Mutations in a nanobody modelled against a bacterial DUF2283 domain-containing protein

The starting design was a 122-residue nanobody (VHH), placed mainly against the strands of a bacterial DUF2283 domain-containing protein. All structures and effects on binding described here were predicted by computer, and none was measured.

Target sequence: MAEMTLPRALIAPLLAVPARHFWIDYDEQADVLYISFRKPQQANDSVMEEEDFIYHYHDSEVVGITVLNASTKS

Starting nanobody: QVQLQESGGGLVQAGGSLRLSCAASGRTSNIFAMGWFRQAPGKEREFVAAVSTSDGTTYNADSVKGRFTISRDNAKNTVSLQMNSLKPEDTAVYYCAAGAAAPRNEEYVDYWGQGTQVTVSS

Predicted complex (target, then binder):
């Protein structure tokens, strides 16, 4: 029987992100991955910093990242 | 810093059609998708349809698939919702929404319009 597990290789990259909280939503129909570092984000500026990566800011602090075409990112 | 203005709501008989429009103004470079949510009396606000401003991909809630068509005017930051074969169950306040790509979850909506009433009589 299959069970949900977390790949151990994911832990070190997550700890390297300077955030205390992660909320992750995947919209499979749109292939969009939403990552929030606080909830609510209360973003007041959003910028596509590179193709398919939208960074959400509150003032100078990154509060979330939206990844388009997420399944194609390695 | 973004204003959304809806238009086109009203009263229509079941089986009829309406077309809603929403125009975005202000700092529209912060908008990556536009769309519509609706809220019927006593119910939670629910997603209706959205379109990505980057590649034009559209999304529809299952309850309106085949009846509603969202489109966007690339030159004007305007989206329209063509609503055909309307049912009494479609009666709601319709809100224009804008924000992150395909804002199907209202949590990721950054800007809301004031809403426009659609009433479908039987």
């Amino acid at each position: 029987m299959a069970e949900m597990t977390l790949p151990r290789a994911l832990i070190a990259p997550l700890l390297a992100v300077p955030a205390r909280h992660f909320w992750i939503d995947y919209d499979e129909q749109a292939d969009v991955l939403y990552i929030s570092f606080r909830k609510p984000q209360q973003a007041n500026d959003s910028v596509m910093e590179e193709e398919d990566f939208i960074y959400h800011y509150h003032d100078s602090e990154v509060v979330g990242i939206t990844v388009l075409n997420a399944s194609t990112k390695s | 810093q973004v204003q959304l203005q809806e238009s086109g709501g009203g009263l229509v008989q079941a089986g009829g059609s309406l077309r809603l429009s929403c125009a975005a103004s202000g700092r529209t470079s912060n908008i990556f998708a536009m769309g519509w949510f609706r809220q019927a009396p006593g119910k939670e606000r629910e997603f209706v349809a959205a379109v990505s401003t980057s590649d034009g991909t559209t999304y529809n809630a299952d309850s309106v698939k085949g009846r509603f068509t969202i489109s966007r005017d690339n030159a004007k930051n305007t989206v329209s919702l063509q609503m055909n074969s309307l049912k009494p169950e479609d009666t709601a306040v319709y809100y224009c929404a804008a924000g992150a790509a395909a804002p199907r979850n209202e949590e990721y909506v950054d800007y809301w319009g004031q809403g426009t009433q659609v009433t479908v009589s039987s």

Numbering runs sequentially along each chain rather than by an antibody scheme, and residues belong to the nanobody unless labelled as the target's. In CDR1, N30 hydrogen-bonded to the backbone of target S46, and F32 lay against target S46, V47, M48 and I54. Y59 in CDR2 rested on target A30. In CDR3, the backbones of A101 and A102 hydrogen-bonded to target Y34, while R104, E107 and Y108 met target D25, D27, Q29, Y34 and K39. Each candidate was made from, and compared with, the best design so far, called the baseline.

1. N30I+A100P+Y108W was predicted to be harmful. The candidate could not be placed confidently, so its contacts were unknown. Isoleucine removed the polar side chain of N30, which had bonded to the backbone of target S46. A100 had only grazed target Y34, H56 and T66, and Y108 had bonded to target D25. No single mutation could be blamed.

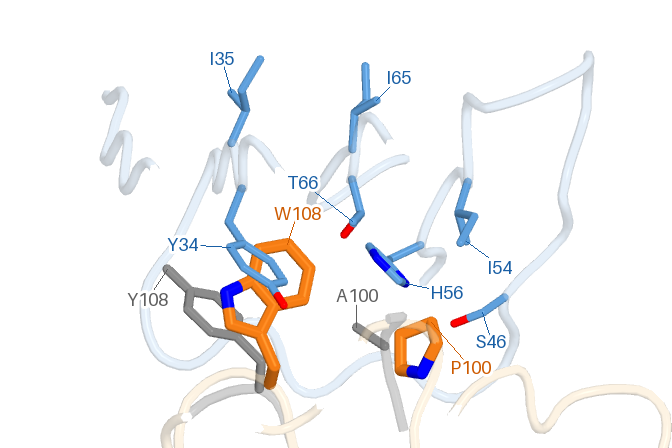
Y108W and A100P overlaid on the baseline pose near target Y34, I54, H56 and T66, with old side chains gray, new ones orange and target residues blue. Only one of the repeated predictions is pictured each time, with dashes for its possible hydrogen bonds; the text follows the consensus of the predictions, so the two can differ.

2. Y59R+Y108F was also predicted to be harmful, and gave no reliable pose. Arginine put a charge where Y59 had rested on the small, nonpolar target A30. Phenylalanine kept the ring that had packed against target D25 and Y34 but lacked a hydroxyl to donate a hydrogen bond to that aspartate. Either change may have mattered.

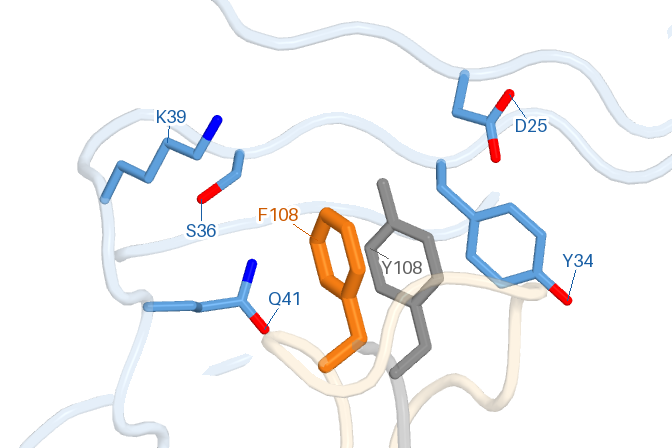
Y108F with target D25, Y34, S36 and K39.

3. The prediction for R104Y+N105D+E107I was harmful, with the binding mode left uncertain. R104 had formed a salt bridge with target D27 and a hydrogen bond with target Q29, and E107 a salt bridge with target K39. Both charges were removed, while N105D added a negative one beside target D25, plausibly causing repulsion.

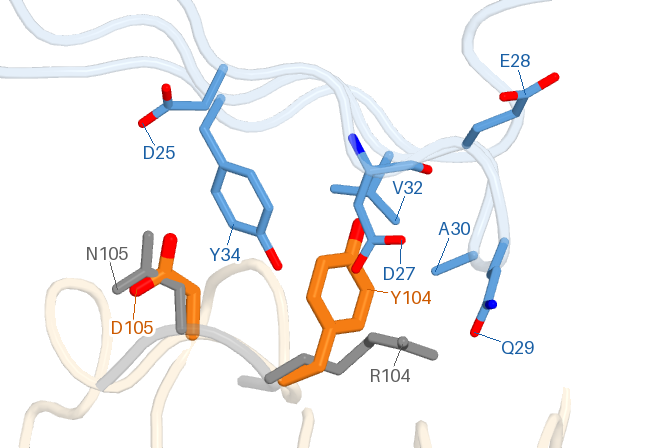
R104Y and N105D overlaid on the baseline pose near target D25, D27 and Q29.

4. A101M alone was predicted to be harmful. No dependable pose emerged. The alanine had packed against target L68 with its backbone bonded to target Y34, an arrangement that probably left too little room for methionine.

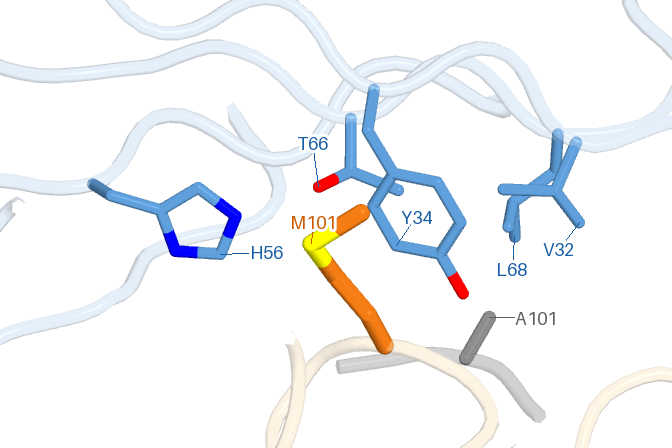
A101M overlaid on the baseline pose near target V32, Y34 and L68.

5. Y108I, another single mutation, was predicted to be harmful, and the complex was not confidently modelled. Branched, aliphatic isoleucine offered neither a flat ring for target Y34 nor a donor for target D25, suggesting that hydrophobicity alone was insufficient here.

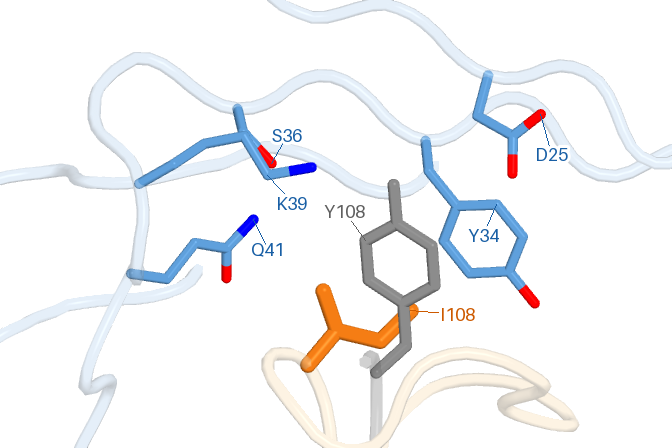
Y108I with target D25, Y34 and S36.

6. A100L+E107I came out as harmful in the prediction, without a trustworthy pose. Leucine added bulk where alanine had skimmed target Y34, H56 and T66. Isoleucine removed the like-charge approach of E107 to target D25, but also its salt bridge with target K39. Crowding or the lost ion pair could have been responsible.

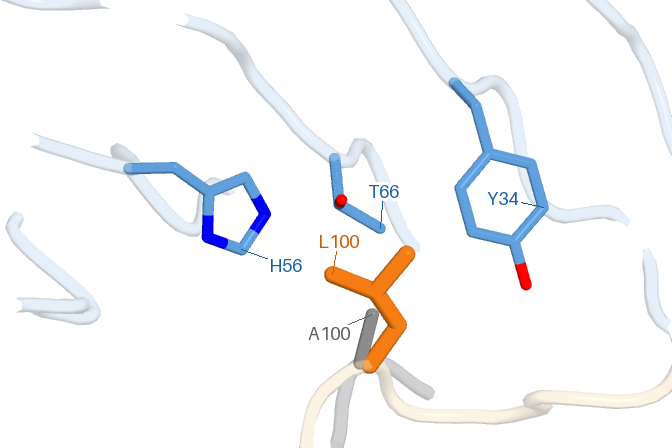
A100L with target Y34, H56 and T66.

7. P103S+E107L was predicted to be harmful and left the nanobody's position unresolved. P103 had only brushed target Y34, though serine may have loosened the loop. Once more, a nonpolar residue at 107 could not pair with target K39, although this change was never tested alone.

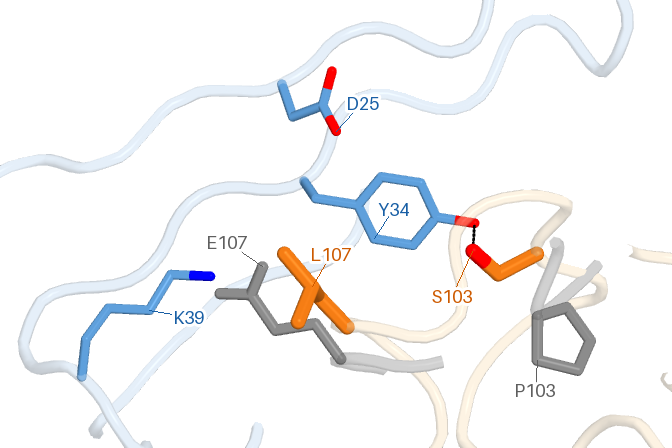
E107L and P103S with target D25, Y34 and K39.

8. For F32L+R104N, the predicted effect was harmful, and no convincing pose was found. Leucine offered less surface than phenylalanine to the largely nonpolar patch of target V47, M48 and I54. Asparagine, short and neutral, could not reproduce the salt bridge to target D27. The two effects were not separable.

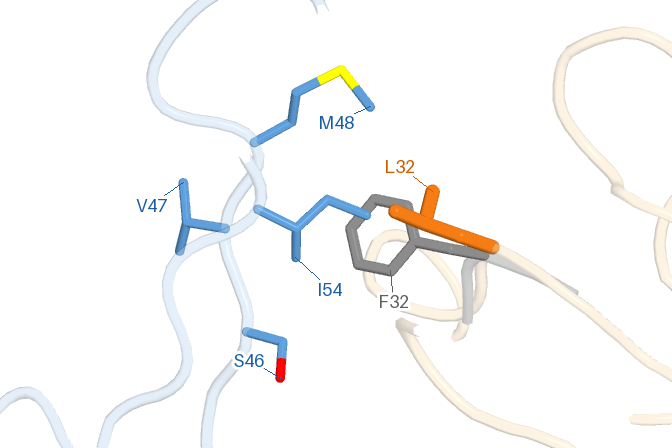
F32L overlaid on the baseline pose near target S46, V47, M48 and I54.

9. Y108W+D110Q was predicted to be helpful and became the baseline. Tryptophan, whose ring NH is a donor, kept the hydrogen bond to target D25 and extended the packing from target D25 and Y34 to target W23, I35 and S36. D110 had made no stable contact, whereas Q110 hydrogen-bonded to target S46. N30 gained packing on target D45 and A100 on target I54, while A102 lost its backbone bond to target Y34 and R104 its packing on target Q29. Broader coverage and the added bond plausibly outweighed these losses, but neither mutation was isolated, and Y108W had also been part of the unfavorable candidate 1.

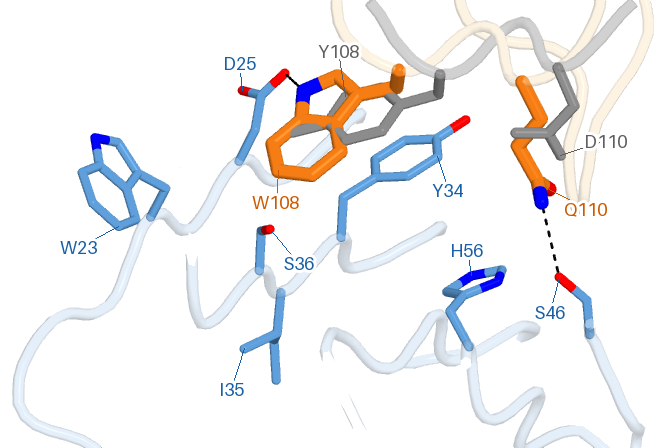
Y108W and D110Q with target W23, D25, Y34, S36 and S46.

10. Y59D+A100R was predicted to be very harmful, and no pose could be assigned with confidence. Aspartate removed the ring that had lain on target A30. Arginine forced a long, charged chain into the spot where alanine had packed against target I54 and T66, which probably suited it poorly.

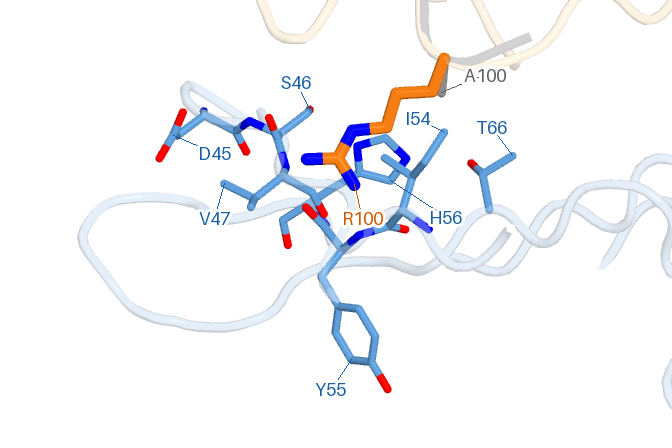
A100R overlaid on the baseline pose near target I54, H56 and T66.

11. N30I+P103L+R104H was predicted to be harmful. N30 had packed on target D45 and S46 and bonded to the latter's backbone, but I30 made only glancing contact with target S46. L103 lost the proline's light touch on target Y34. H104 bonded to and packed on target D27, where arginine had bonded to target Q29. Packing also disappeared between A100 and target I54, A101 and target Y34, and W108 and target I35. The lost bond made N30I, shared with candidate 1, a likely but unproven cause.

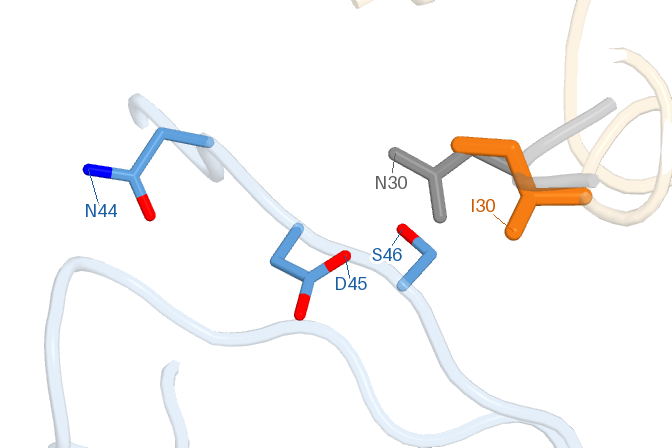
N30I with target N44, D45 and S46.

12. S54K+A100P+R104H was predicted to be helpful, and all three mutations were carried forward. S54 in CDR2 had lacked a steady partner, whereas lysine reached the acidic target E51 and D52 and formed salt bridges with both. P100 packed on target H56 and T66, instead of target I54 and T66, and its compact ring may have stiffened the loop. H104 hydrogen-bonded to and packed against both target D27 and Q29, adding a backbone bond to the former. Q110 gained a bond to target H56, and W108 lost contact with target I35. Credit could not be divided, and both A100P and R104H had appeared in unfavorable candidates, each time alongside N30I.

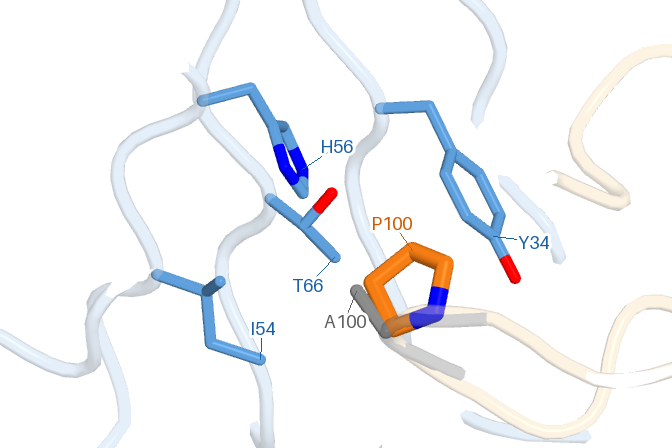
A100P with target Y34, I54, H56 and T66.

13. A101W by itself was predicted to be strongly harmful, leaving no credible pose. Alanine had been tucked against target V32 and Y34. Together with A101M, this suggested a space too tight for large side chains.

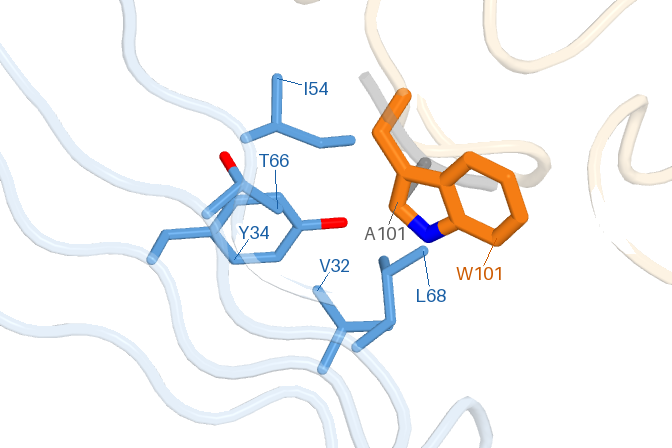
A101W with target V32, Y34 and L68.

14. The predicted effect of P100L+H104Y+W108R was severely harmful, and the pose was undetermined. Leucine replaced the compact ring against target H56 and T66, and tyrosine displaced the histidine bonded to target D27 and Q29. Arginine could in principle pair with target D25, but lacked the broad aromatic face that had covered target Y34 and S36. Any of these may have contributed.

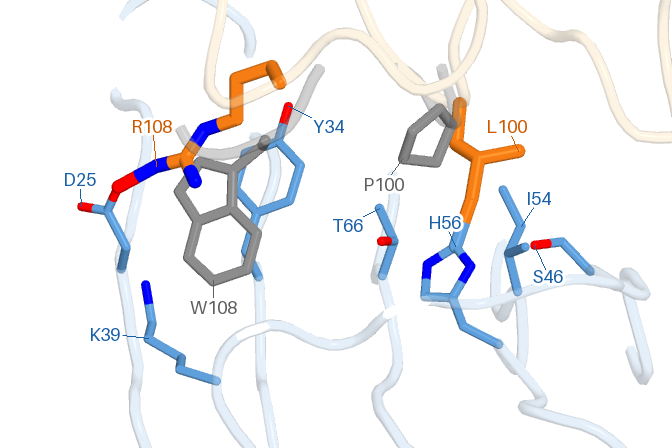
W108R and P100L with target D25, Y34, H56 and T66.

15. P103L alone was predicted to be helpful and entered the baseline. Proline had grazed target D27 and Y34, and leucine grazed only the latter. F32 gained packing on target S46 and P100 on target Y34, while K54 lost its salt bridge with target E51. The leucine's own contacts did not explain the gain, which may have come from a small resettling of the loop.

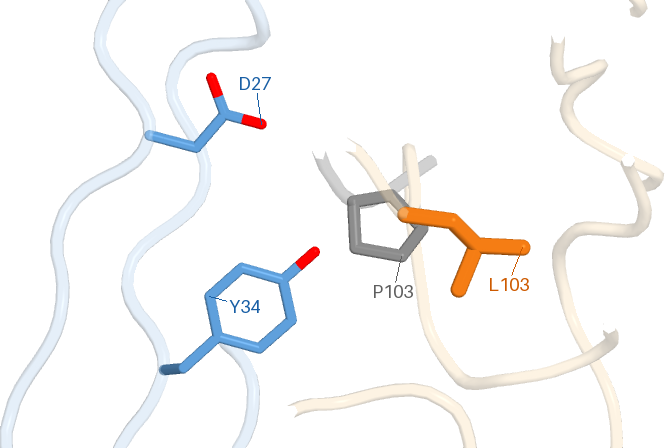
P103L with target D27 and Y34.

16. H104Y+N105D+W108I was predicted to be highly harmful, with no well-defined pose. H104 had bonded to target D27, and both N105 and W108 to target D25. Aspartate turned one of those donors into a like charge, while isoleucine removed another along with the aromatic packing on target Y34. Disruption of this polar network was a plausible cause.

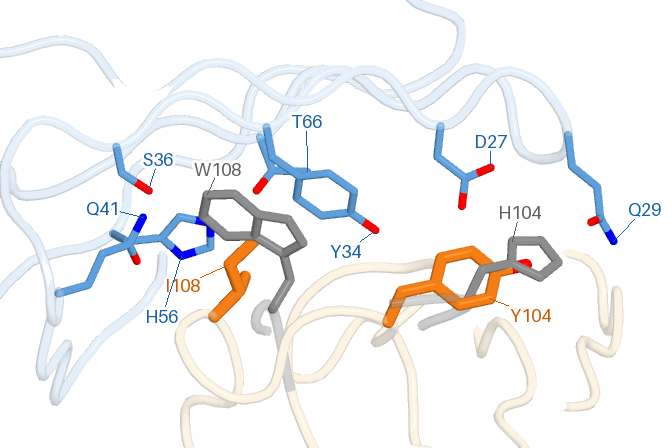
W108I and H104Y with target D27, Q29, Y34 and S36.

The best design overall was candidate 15, which differed from the start by S54K+A100P+P103L+R104H+Y108W+D110Q. Its predicted binding was far better than that of the start, although the modelled interface was only moderately confident.

Final nanobody: QVQLQESGGGLVQAGGSLRLSCAASGRTSNIFAMGWFRQAPGKEREFVAAVSTKDGTTYNADSVKGRFTISRDNAKNTVSLQMNSLKPEDTAVYYCAAGPAALHNEEWVQYWGQGTQVTVSS

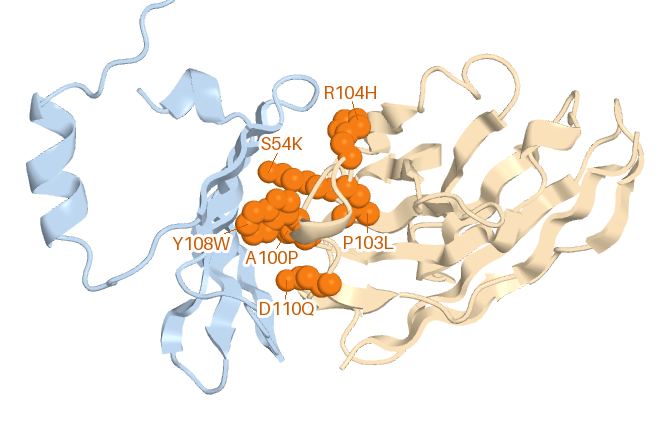
The final complex, with the target pale blue, the nanobody pale orange and side chains that differ from the start as orange spheres.

Against this target, the predictions favored a CDR3 that covered target Y34 and offered hydrogen-bond donors to the nearby acidic residues. This meant an aromatic donor at 108 and asparagine at 105 for target D25, and histidine at 104 for target D27 and Q29. It also meant compact residues, alanine at 101 against target V32 and Y34 and proline at 100 against target H56 and T66, with leucine at the peripheral position 103.

Around this core, the favored design set F32 on target M48 and I54, Y59 on target A30, and the amides N30 and Q110 at target S46. Its salt bridges joined R27 to target D45, K54 to target D52 and E107 to target K39. The predictions most clearly disfavored bulk at 101 and isoleucine at 108. On evidence from combined mutations only, they also argued against leucine or arginine at 100, tyrosine at 104, aspartate at 105, nonpolar residues at 30 or 107, and loss of the rings at 32 or 59.